Nanobody recognition of PhnH

The target was the phosphonate C-P lyase system protein PhnH from Hyphomicrobiales.

Target sequence: MTADLVPPAFRDPVHDSQSAFRRLLRALSRPGTPVSLPGPAQPPAPMGGPLAAIALTLADTDCPIWLDGALSTEPVRRYLHFHTNAPQVADTKAAAIALIGDAGRLAPIGGFHPGEAAYPDRSTTLVLQVPALTGGPTVRLCGPGIETTASFAPRGLPDWFWAAWRENAARYPLGVDIFLTDDRDVVGLPRSTKVEAP

Starting nanobody, numbered sequentially along the chain: QVQLQESGGGLVQPGGSLRLSCAASGDTLLIFAMGWYRQSPGKQRELVATIPNDGNTKHVYSVKGRFTISRENAKNAWYLQMNSLKPEDTGVYYCHAPLFLFRSSWGQGTQVTVSS

Computed backbone of the complex, before any changes:
């Protein structure tokens, strides 16, 4: 057993979690705009720093985590268990947070929990790790926190992603919220953000 | 942390009107919608009206068309205008803010009594 070989979490958990939480709020308040999100020094591969930072900041014993195939490895499961004590669930509908290491193989957004009419906050927050937050096909975003429109061009999303996002946004105030991460930054895509038609 | 405070409840005769207010304080950037709920005696809490927090002053009429929800953006305040009140509208009215990052906040409730 190698439990004593679990990589460390944040260097200063209280301060670093508070800083990460504020950066996540900033990402949601300015959808489509990258925000720097420092993470732990060496999270277990293939977790990037920003994805690990989100998990360490948001997950706890009351926050079930779902892991995609890329992240559902023994080192990652051990890391999250040790540092968050969050339940790890197999059912996407049971997840409060879904961590996706391979956004190209993202499970359908509709398979996660969109919240309930009485409790729209009981929805899944998705964290999609992508190869880059720039340099892909461009979409235009609008909605709260965006003055007119914002351009956003992430790489590595499946072809169906933006169509499914339009369906998600049409369910407002129900729906899922998404954070997209690369190796440095995070972009927020709250359920209130609309993607303009081509 | 988000705190919500309702006001404007009271005793009113059938056919009358009340305007409920909900003021939000704290981390109000987390609020993405607001809902008014009521709990009638002996019944479960039910959704009355909801409005998205998209920066516009919008109205979502309740199913029965007598209640109108609205928002005053500058004050982080929400309102429920209740017209043509009936005895069956009696109950405790709550505002509820679903929050980003899978949290929520409820107000303490304000009593509305519609009686002769």
């Amino acid at each position: 057993m190698t439990a004593d070989l679990v990589p460390p979490a944040f260097r200063d958990p209280v301060h670093d979690s508070q800083s990460a939480f504020r950066r996540l709020l900033r990402a949601l308040s300015r959808p489509g705009t990258p925000v720097s999100l420092p993470g732990p020094a060496q999270p277990p591969a293939p977790m990037g720093g920003p994805l690990a930072a989100i998990a360490l900041t948001l997950a706890d014993t009351d926050c079930p985590i779902w892991l995609d195939g890329a992240l559902s490895t023994e080192p990652v499961r051990r890391y999250l268990h040790f540092h968050t004590n969050a339940p790890q669930v197999a059912d996407t509908k049971a997840a409060a947070i879904a961590l996706i290491g391979d956004a190209g193989r993202l499970a359908p957004i509709g398979g996660f929990h969109p919240g309930e009419a009485a409790y729209p906050d009981r929805s899944t927050t998705l964290v999609l790790q992508v190869p880059a937050l720039t340099g892909g096909p461009t979409v235009r975003l609008c909605g709260p926190g965006i003055e007119t429109t914002a351009s956003f061009a992430p790489r590595g999303l499946p072809d169906w992603f933006w169509a499914a996002w339009r369906e998600n946004a049409a369910r407002y105030p129900l729906g899922v919220d998404i954070f997209l991460t690369d190796d440095r930054d995070v972009v927020g895509l709250p359920r209130s953000t609309k993607v303009e038609a081509p | 942390q988000v705190q919500l405070q309702e006001s404007g409840g009271g005793l009113v005769q059938p056919g009358g009107s009340l305007r409920l207010s909900c003021a939000a304080s704290g981390d109000t950037l987390l609020i993405f919608a607001m809902g008014w709920y009521r709990q009638s005696p002996g019944k479960q809490r039910e959704l009355v009206a909801t409005i998205p927090n998209d920066g516009n002053t919008k109205h979502v009429y309740s199913v029965k068309g007598r209640f109108t929800i609205s928002r005053e953006n500058a004050k982080n305040a929400w309102y429920l205008q209740m017209n043509s009140l009936k005895p069956e509208d009696t109950g405790v009215y709550y505002c509820h803010a679903p929050l980003f990052l899978f949290r929520s906040s409820w107000g303490q409730g304000t009593q509305v009594t519609v009686s002769s």

All structures and outcomes described here were predicted by a model, and none was measured in an experiment.

Design 1. Introducing F32S, P98R and F100N was predicted to lower binding to the target. In the starting binder, F32 of CDR1 lay against target P120, Y172 and R191, with a backbone hydrogen bond to Y172. In CDR3, P98 rested on target P120 and D121, and F100 on L28, D177 and P190. The variant could not be placed reliably. Replacing three nonpolar side chains with polar ones probably removed too much buried surface, and the starting binder remained the running best.

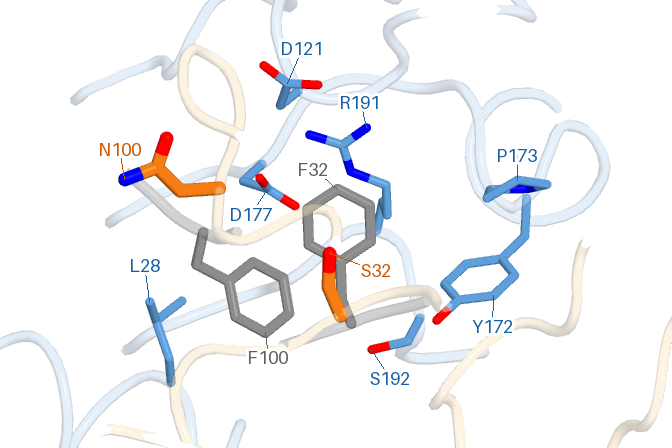
F100N and F32S, laid onto the earlier design's pose near target L28, Y172, D177 and R191, with old side chains gray, new ones orange and target residues blue. These views use one predicted model apiece and draw its polar contacts as dashes; only those that persist from model to model count as bonds in the text.

Design 2. Predicted affinity for the S104D variant stayed about the same. Binder S104, in CDR3, had formed a hydrogen bond to target D121. Aspartate kept the contact but lost the bond and brought two negative charges together. The expected penalty did not appear, perhaps because solvent could screen the charges. The mutation was not kept.

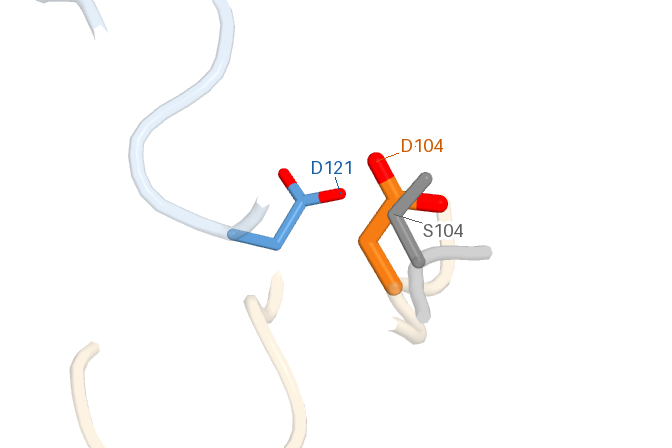
S104D beside target D121.

Design 3. The F32N, F102R variant was predicted to lose affinity for the target. Besides removing the ring at binder position 32, it put a charge in place of CDR3 residue F102, which had touched target L58, I97 and T125. No dependable binding mode emerged, so the effects of the two mutations could not be separated. Both were set aside.

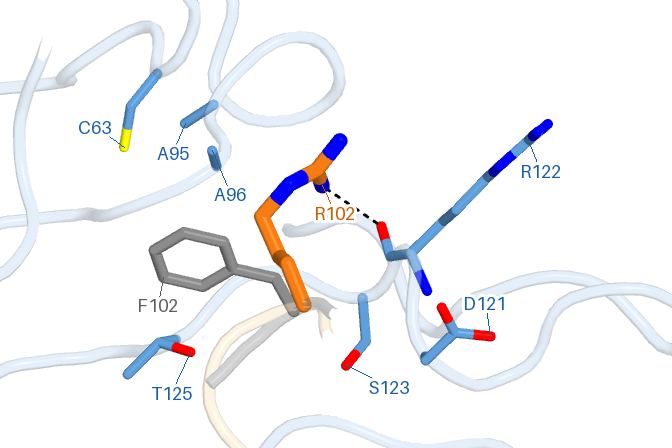
F102R near target C63, A96, R122, S123 and T125.

Design 4. For variant F32M, L101M, computed affinity decreased relative to the running best. Binder L101, in CDR3, had sat in a hydrophobic patch formed by target F21, L25 and L28 from a helix and F179 from a strand. Methionine kept both positions nonpolar, yet the model found no convincing placement. This suggested that shape mattered as well as hydrophobicity at one or both sites.

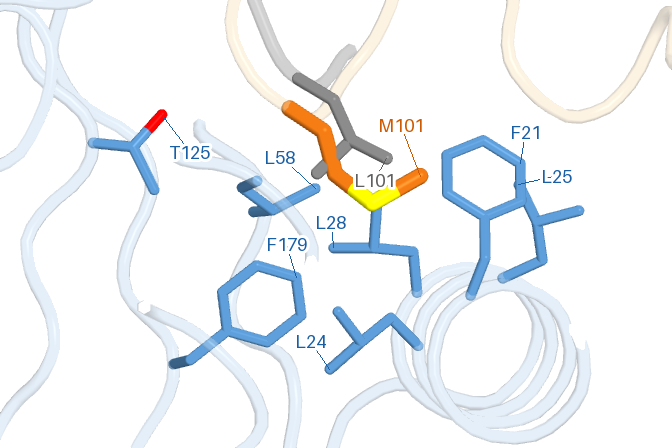
L101M among target F21, L24, L25, L28 and F179.

Design 5. With P52L and F100I in place, the binder appeared in the model to underperform the running best. Binder P52, in CDR2, had leaned against target Y172, while F100 had spanned target L28, D177 and P190. The variant's position was too uncertain to yield contacts. A shorter, branched isoleucine may have covered less than the ring, but the proline mutation could equally have been responsible.

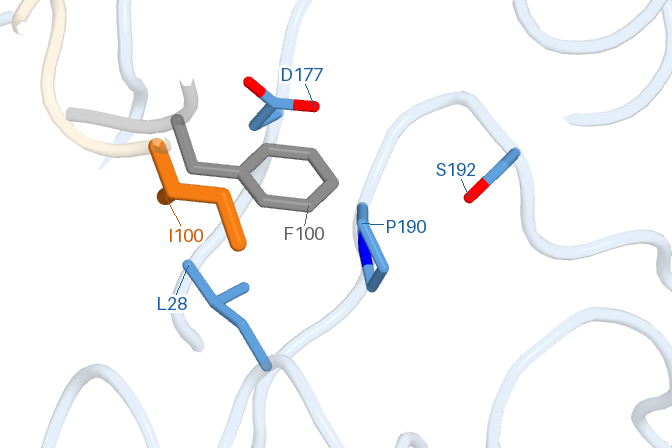
F100I near target L28, D177, P190 and S192.

Design 6. On this prediction, F100Y with F102R made binding stronger. Binder Y100 preserved the old ring's contacts and added a hydrogen bond to target S192, as a hydroxyl can where a nonpolar patch has a polar rim. Binder R102 left the phenylalanine's site, lay along target A96 and R122, and hydrogen-bonded to the backbone of S123. Binder P52 also gained target P173, while framework residue Y37 lost its packing against target A118. Neither mutation could be credited alone, but the tolerance of arginine pointed to F32N as the likelier problem in design 3. This design became the running best.

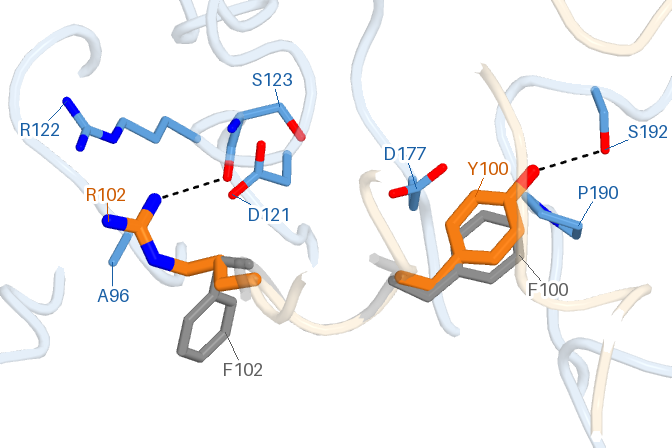
F102R and F100Y with target A96, R122, S123, D177, P190 and S192.

Design 7. Introducing N56D and P98L lowered predicted binding. Binder position 56, in CDR2, had no lasting target contact in either form. Leucine at 98 still met target P120 and D121, but the binder shifted. Its F32 moved from target P120 and D121 toward P190 and S192 and lost the backbone hydrogen bond to Y172, while its Y37 gained a bond to the backbone of target A117. The compact, rigid proline may have helped hold the binder in register. Neither mutation was kept.

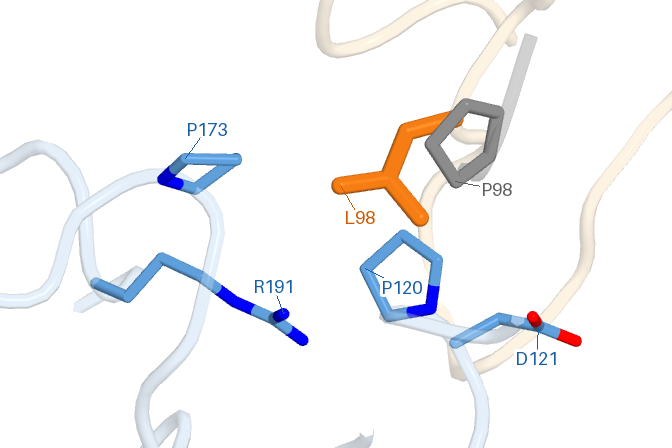
P98L near target P120, D121, P173 and R191.

Design 8. Predicted affinity for the A33S, P52L variant went down. Binder A33, in CDR1, had touched target P173, whereas serine made no consistent contact. Leucine at 52 reached target Y172 and P173 just as proline had, but nearby binder D54 lost its contact with Y172. A rearranged CDR2 was a plausible cause, although this pair alone could not establish it.

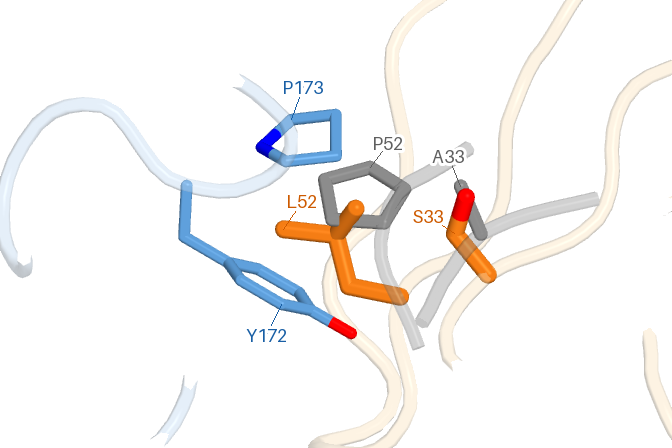
P52L and A33S beside target Y172 and P173.

Design 9. The L29N, F32L, Y100D variant was predicted to lose much of its affinity. Binder L29, in CDR1, had only grazed target S29, P144 and G145. The other mutations removed two extensively engaged aromatic rings, and one put a carboxylate at the position facing target D177. The model gave no reliable complex. Lost packing and charge repulsion were both reasonable explanations.

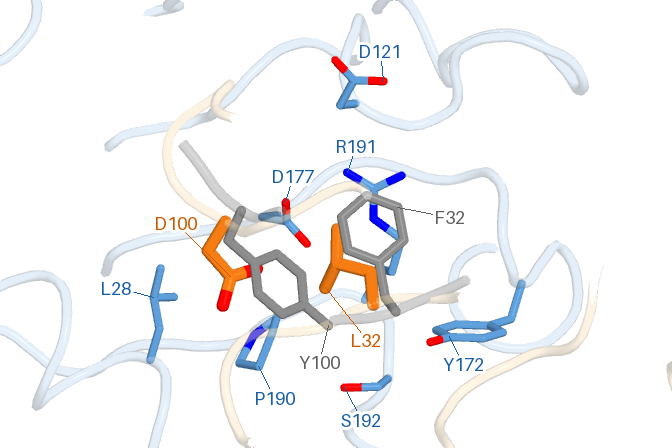
F32L and Y100D near target L28, Y172, D177, P190 and R191.

Design 10. For variant R103P, modelled affinity decreased relative to the running best. Binder R103, in CDR3, had lain against the ring of target F21, but proline only brushed target D121, and the binder moved. Binder R102 exchanged target A96 for F21, and CDR2 lost contacts with target Y172 and P173. New contacts from binder Y37 to target A118 and from S104 to D121 evidently did not compensate. Proline probably both removed useful surface and constrained the loop. Arginine was retained.

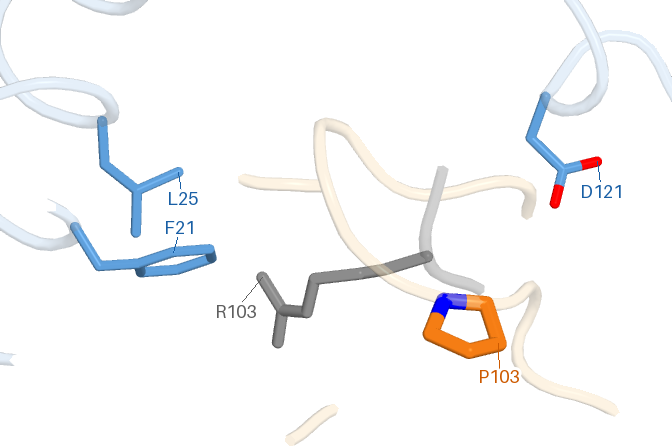
R103P near target F21, L25 and D121.

Design 11. With P52L alone in place, the binder was predicted to underperform the running best. Leucine again kept target Y172 and P173, and binder N53 gained a hydrogen bond to Y172, but binder D54 again lost touch with that residue. P52L was thus sufficient for a loss like that of design 8. Proline, which was retained, seemed to matter for the shape it gave CDR2 as well as for its own contacts.

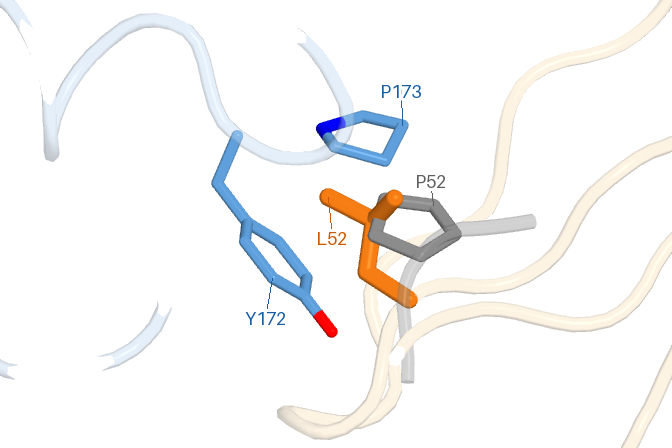
P52L beside target Y172 and P173.

Design 12. On this prediction, F32D, P98A and L101M made binding much weaker. Aspartate replaced a binder ring that had contacted target P120, Y172 and R191 and the acidic D121. Alanine relaxed the backbone at 98, and methionine replaced the leucine in the patch around target F21 and F179. No trustworthy placement remained, and the loss could not be divided among the three mutations.

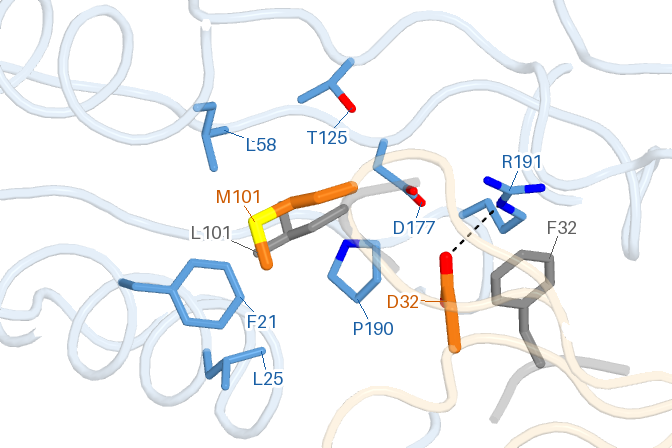
L101M and F32D near target F21, L25, L58, D177, P190 and R191.

Design 13. Introducing Y100W and R102G was predicted to lower binding sharply. The mutations removed the binder side chains that had hydrogen-bonded to target S192 and S123, and the variant could not be positioned with confidence. Tryptophan may have been too large for the site by target L28 and P190, or glycine may have left CDR3 too flexible and short of contacts.

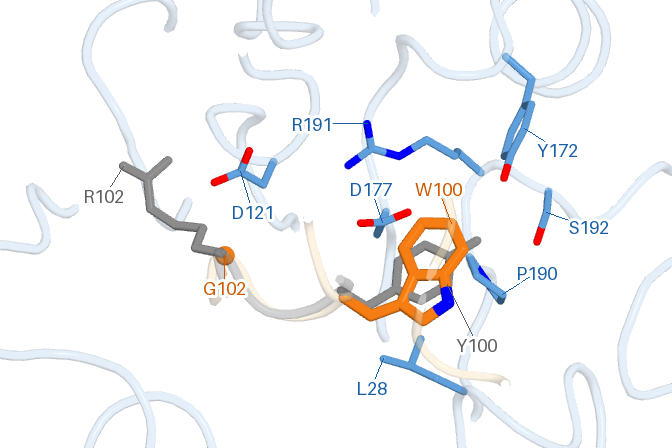
Y100W and R102G near target L28, D121, D177, P190 and S192.

Design 14. Predicted affinity for the L30W, A33N, R102K variant went down. In CDR1, tryptophan at 30 kept target L25 and added S29, and asparagine at 33 kept target P173 and added P120. Lysine at 102 retained the hydrogen bond to the backbone of target S123 but lost A96 and R122, while binder Y37 regained target A118. The added contacts therefore brought no net benefit. Losing arginine's broad, flat end group may have mattered, but so may crowding in CDR1.

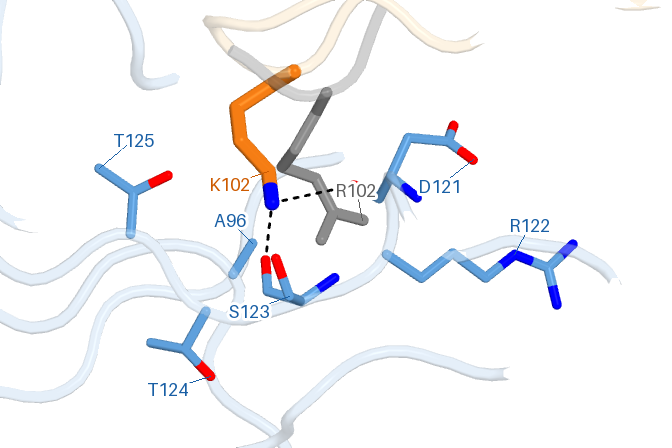
R102K near target A96, R122, S123 and T125.

Design 15. The L99A variant was predicted to gain affinity for the target. Binder position 99, in CDR3, made only glancing contact with target D121 before and after, and the changes appeared around it. Binder L101 reached target L24, Y37 recovered its packing on target A118, and R102 left target A96 and S123 to form a salt bridge with D60. The hydrogen bond from binder Y100 to target S192 disappeared, so it was apparently dispensable. The smaller side chain seemed to let the loop settle more favorably, and this design became the running best.

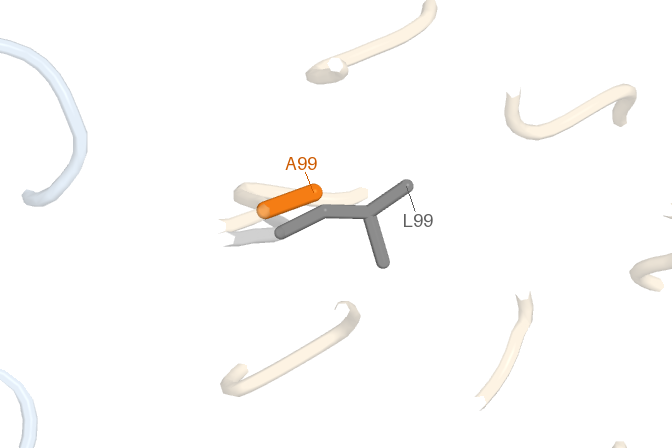
L99A, with no target residue close enough to be drawn.

Design 16. For variant F32S, computed affinity fell far below that of the running best. Serine could not supply the surface that binder F32 had presented to target P120, D121, Y172 and R191, and the model no longer settled on a binding mode. This single mutation identified F32 as a likely anchor. It also fitted the predicted losses in every earlier design carrying serine, asparagine, methionine, leucine or aspartate there.

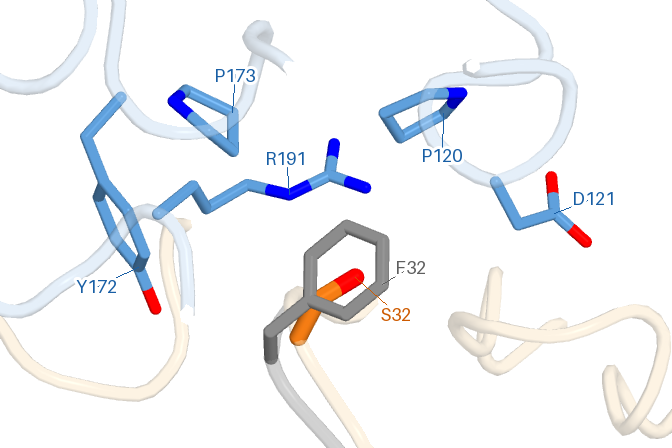
F32S, laid onto the earlier design's pose near target P120, D121, Y172, P173 and R191.

Design 17. With A33S, D54I and N56D in place, the binder appeared in the model to outbind the running best. Isoleucine at 54 kept the aspartate's contact with target Y172 and extended to P144, a nonpolar surface well suited to a branched hydrocarbon. Binder S33 only skimmed target P120 and P173, and binder D56 had no persistent contact. D54I was thus the most plausible contributor, although it was never tested alone. All three mutations were carried forward.

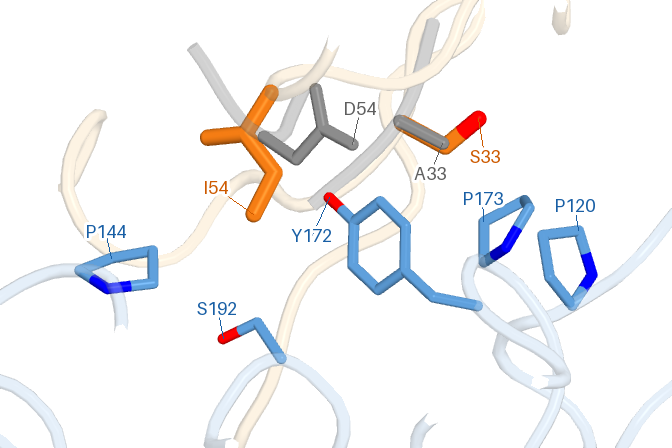
D54I and A33S near target P120, P144, Y172 and P173.

Design 18. On this prediction, L101F with R103L made binding much weaker. Phenylalanine at 101 stayed in the hydrophobic patch but traded target L28 for L58, and leucine at 103 kept only a slight touch on target F21. Binder R102 lost its hydrogen bond to the backbone of target L58, and framework residues Y37 and L47 lost contact with target Y119 and A118, respectively. The bulkier ring may have propped the interface open, or the shorter side chain at 103 may have weakened its support. Neither mutation was kept.

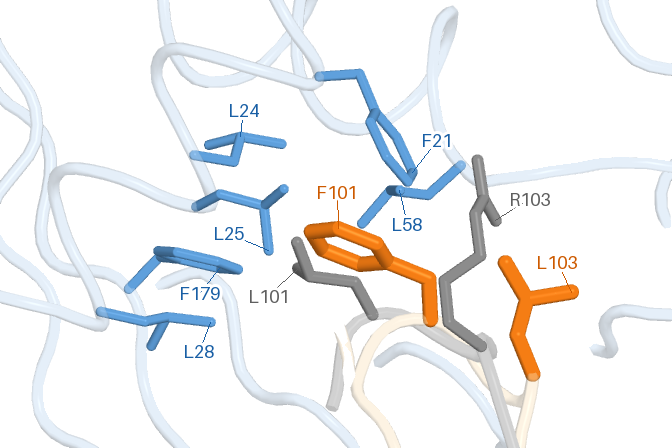
L101F and R103L among target F21, L24, L25, L28, L58 and F179.

The best binder overall was design 17, which carried A33S, D54I, N56D, L99A, F100Y and F102R. It was predicted to bind far better than the starting nanobody, with moderate confidence in the modelled interface.

Final sequence: QVQLQESGGGLVQPGGSLRLSCAASGDTLLIFSMGWYRQSPGKQRELVATIPNIGDTKHVYSVKGRFTISRENAKNAWYLQMNSLKPEDTGVYYCHAPAYLRRSSWGQGTQVTVSS

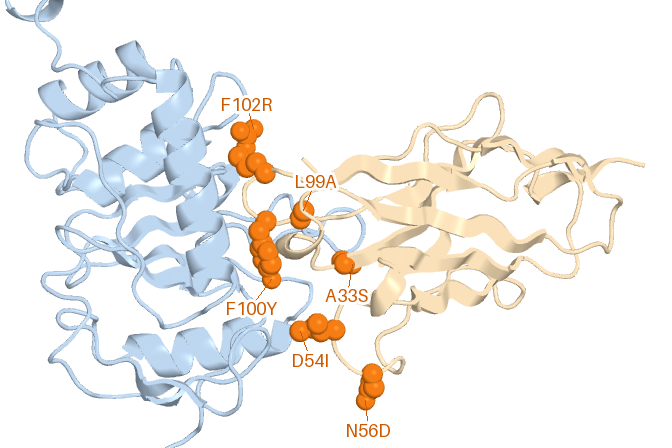
The final complex, with the target pale blue, the binder pale orange and side chains that differ from the start shown as orange spheres.

Against PhnH, the predictions favored an interface built on three binder side chains. Phenylalanine at 32, the best supported, covered target P120, Y172 and R191. A six-membered aromatic ring at 100, tyrosine in the best design, spanned target L28, D177 and P190. Leucine at 101 filled the patch of target F21, L24, L25, L28 and F179. Replacements at 100 and 101 always came with other mutations, so those preferences were less certain.

Around this core, the predictions favored arginine at binder position 102, within reach of target D60, and at 103, against target F21. They also favored proline at 52 and probably 98, a small residue at 99 and, tentatively, a nonpolar residue at 54 facing target P144 and Y172. Binder framework residues Y37, L47 and W106 completed the interface at target A118 and Y119. The clearest changes to avoid were loss of the ring at 32, leucine at 52 and proline at 103. Designs with a nonaromatic residue or tryptophan at 100, or methionine or phenylalanine at 101, were also predicted to bind less well.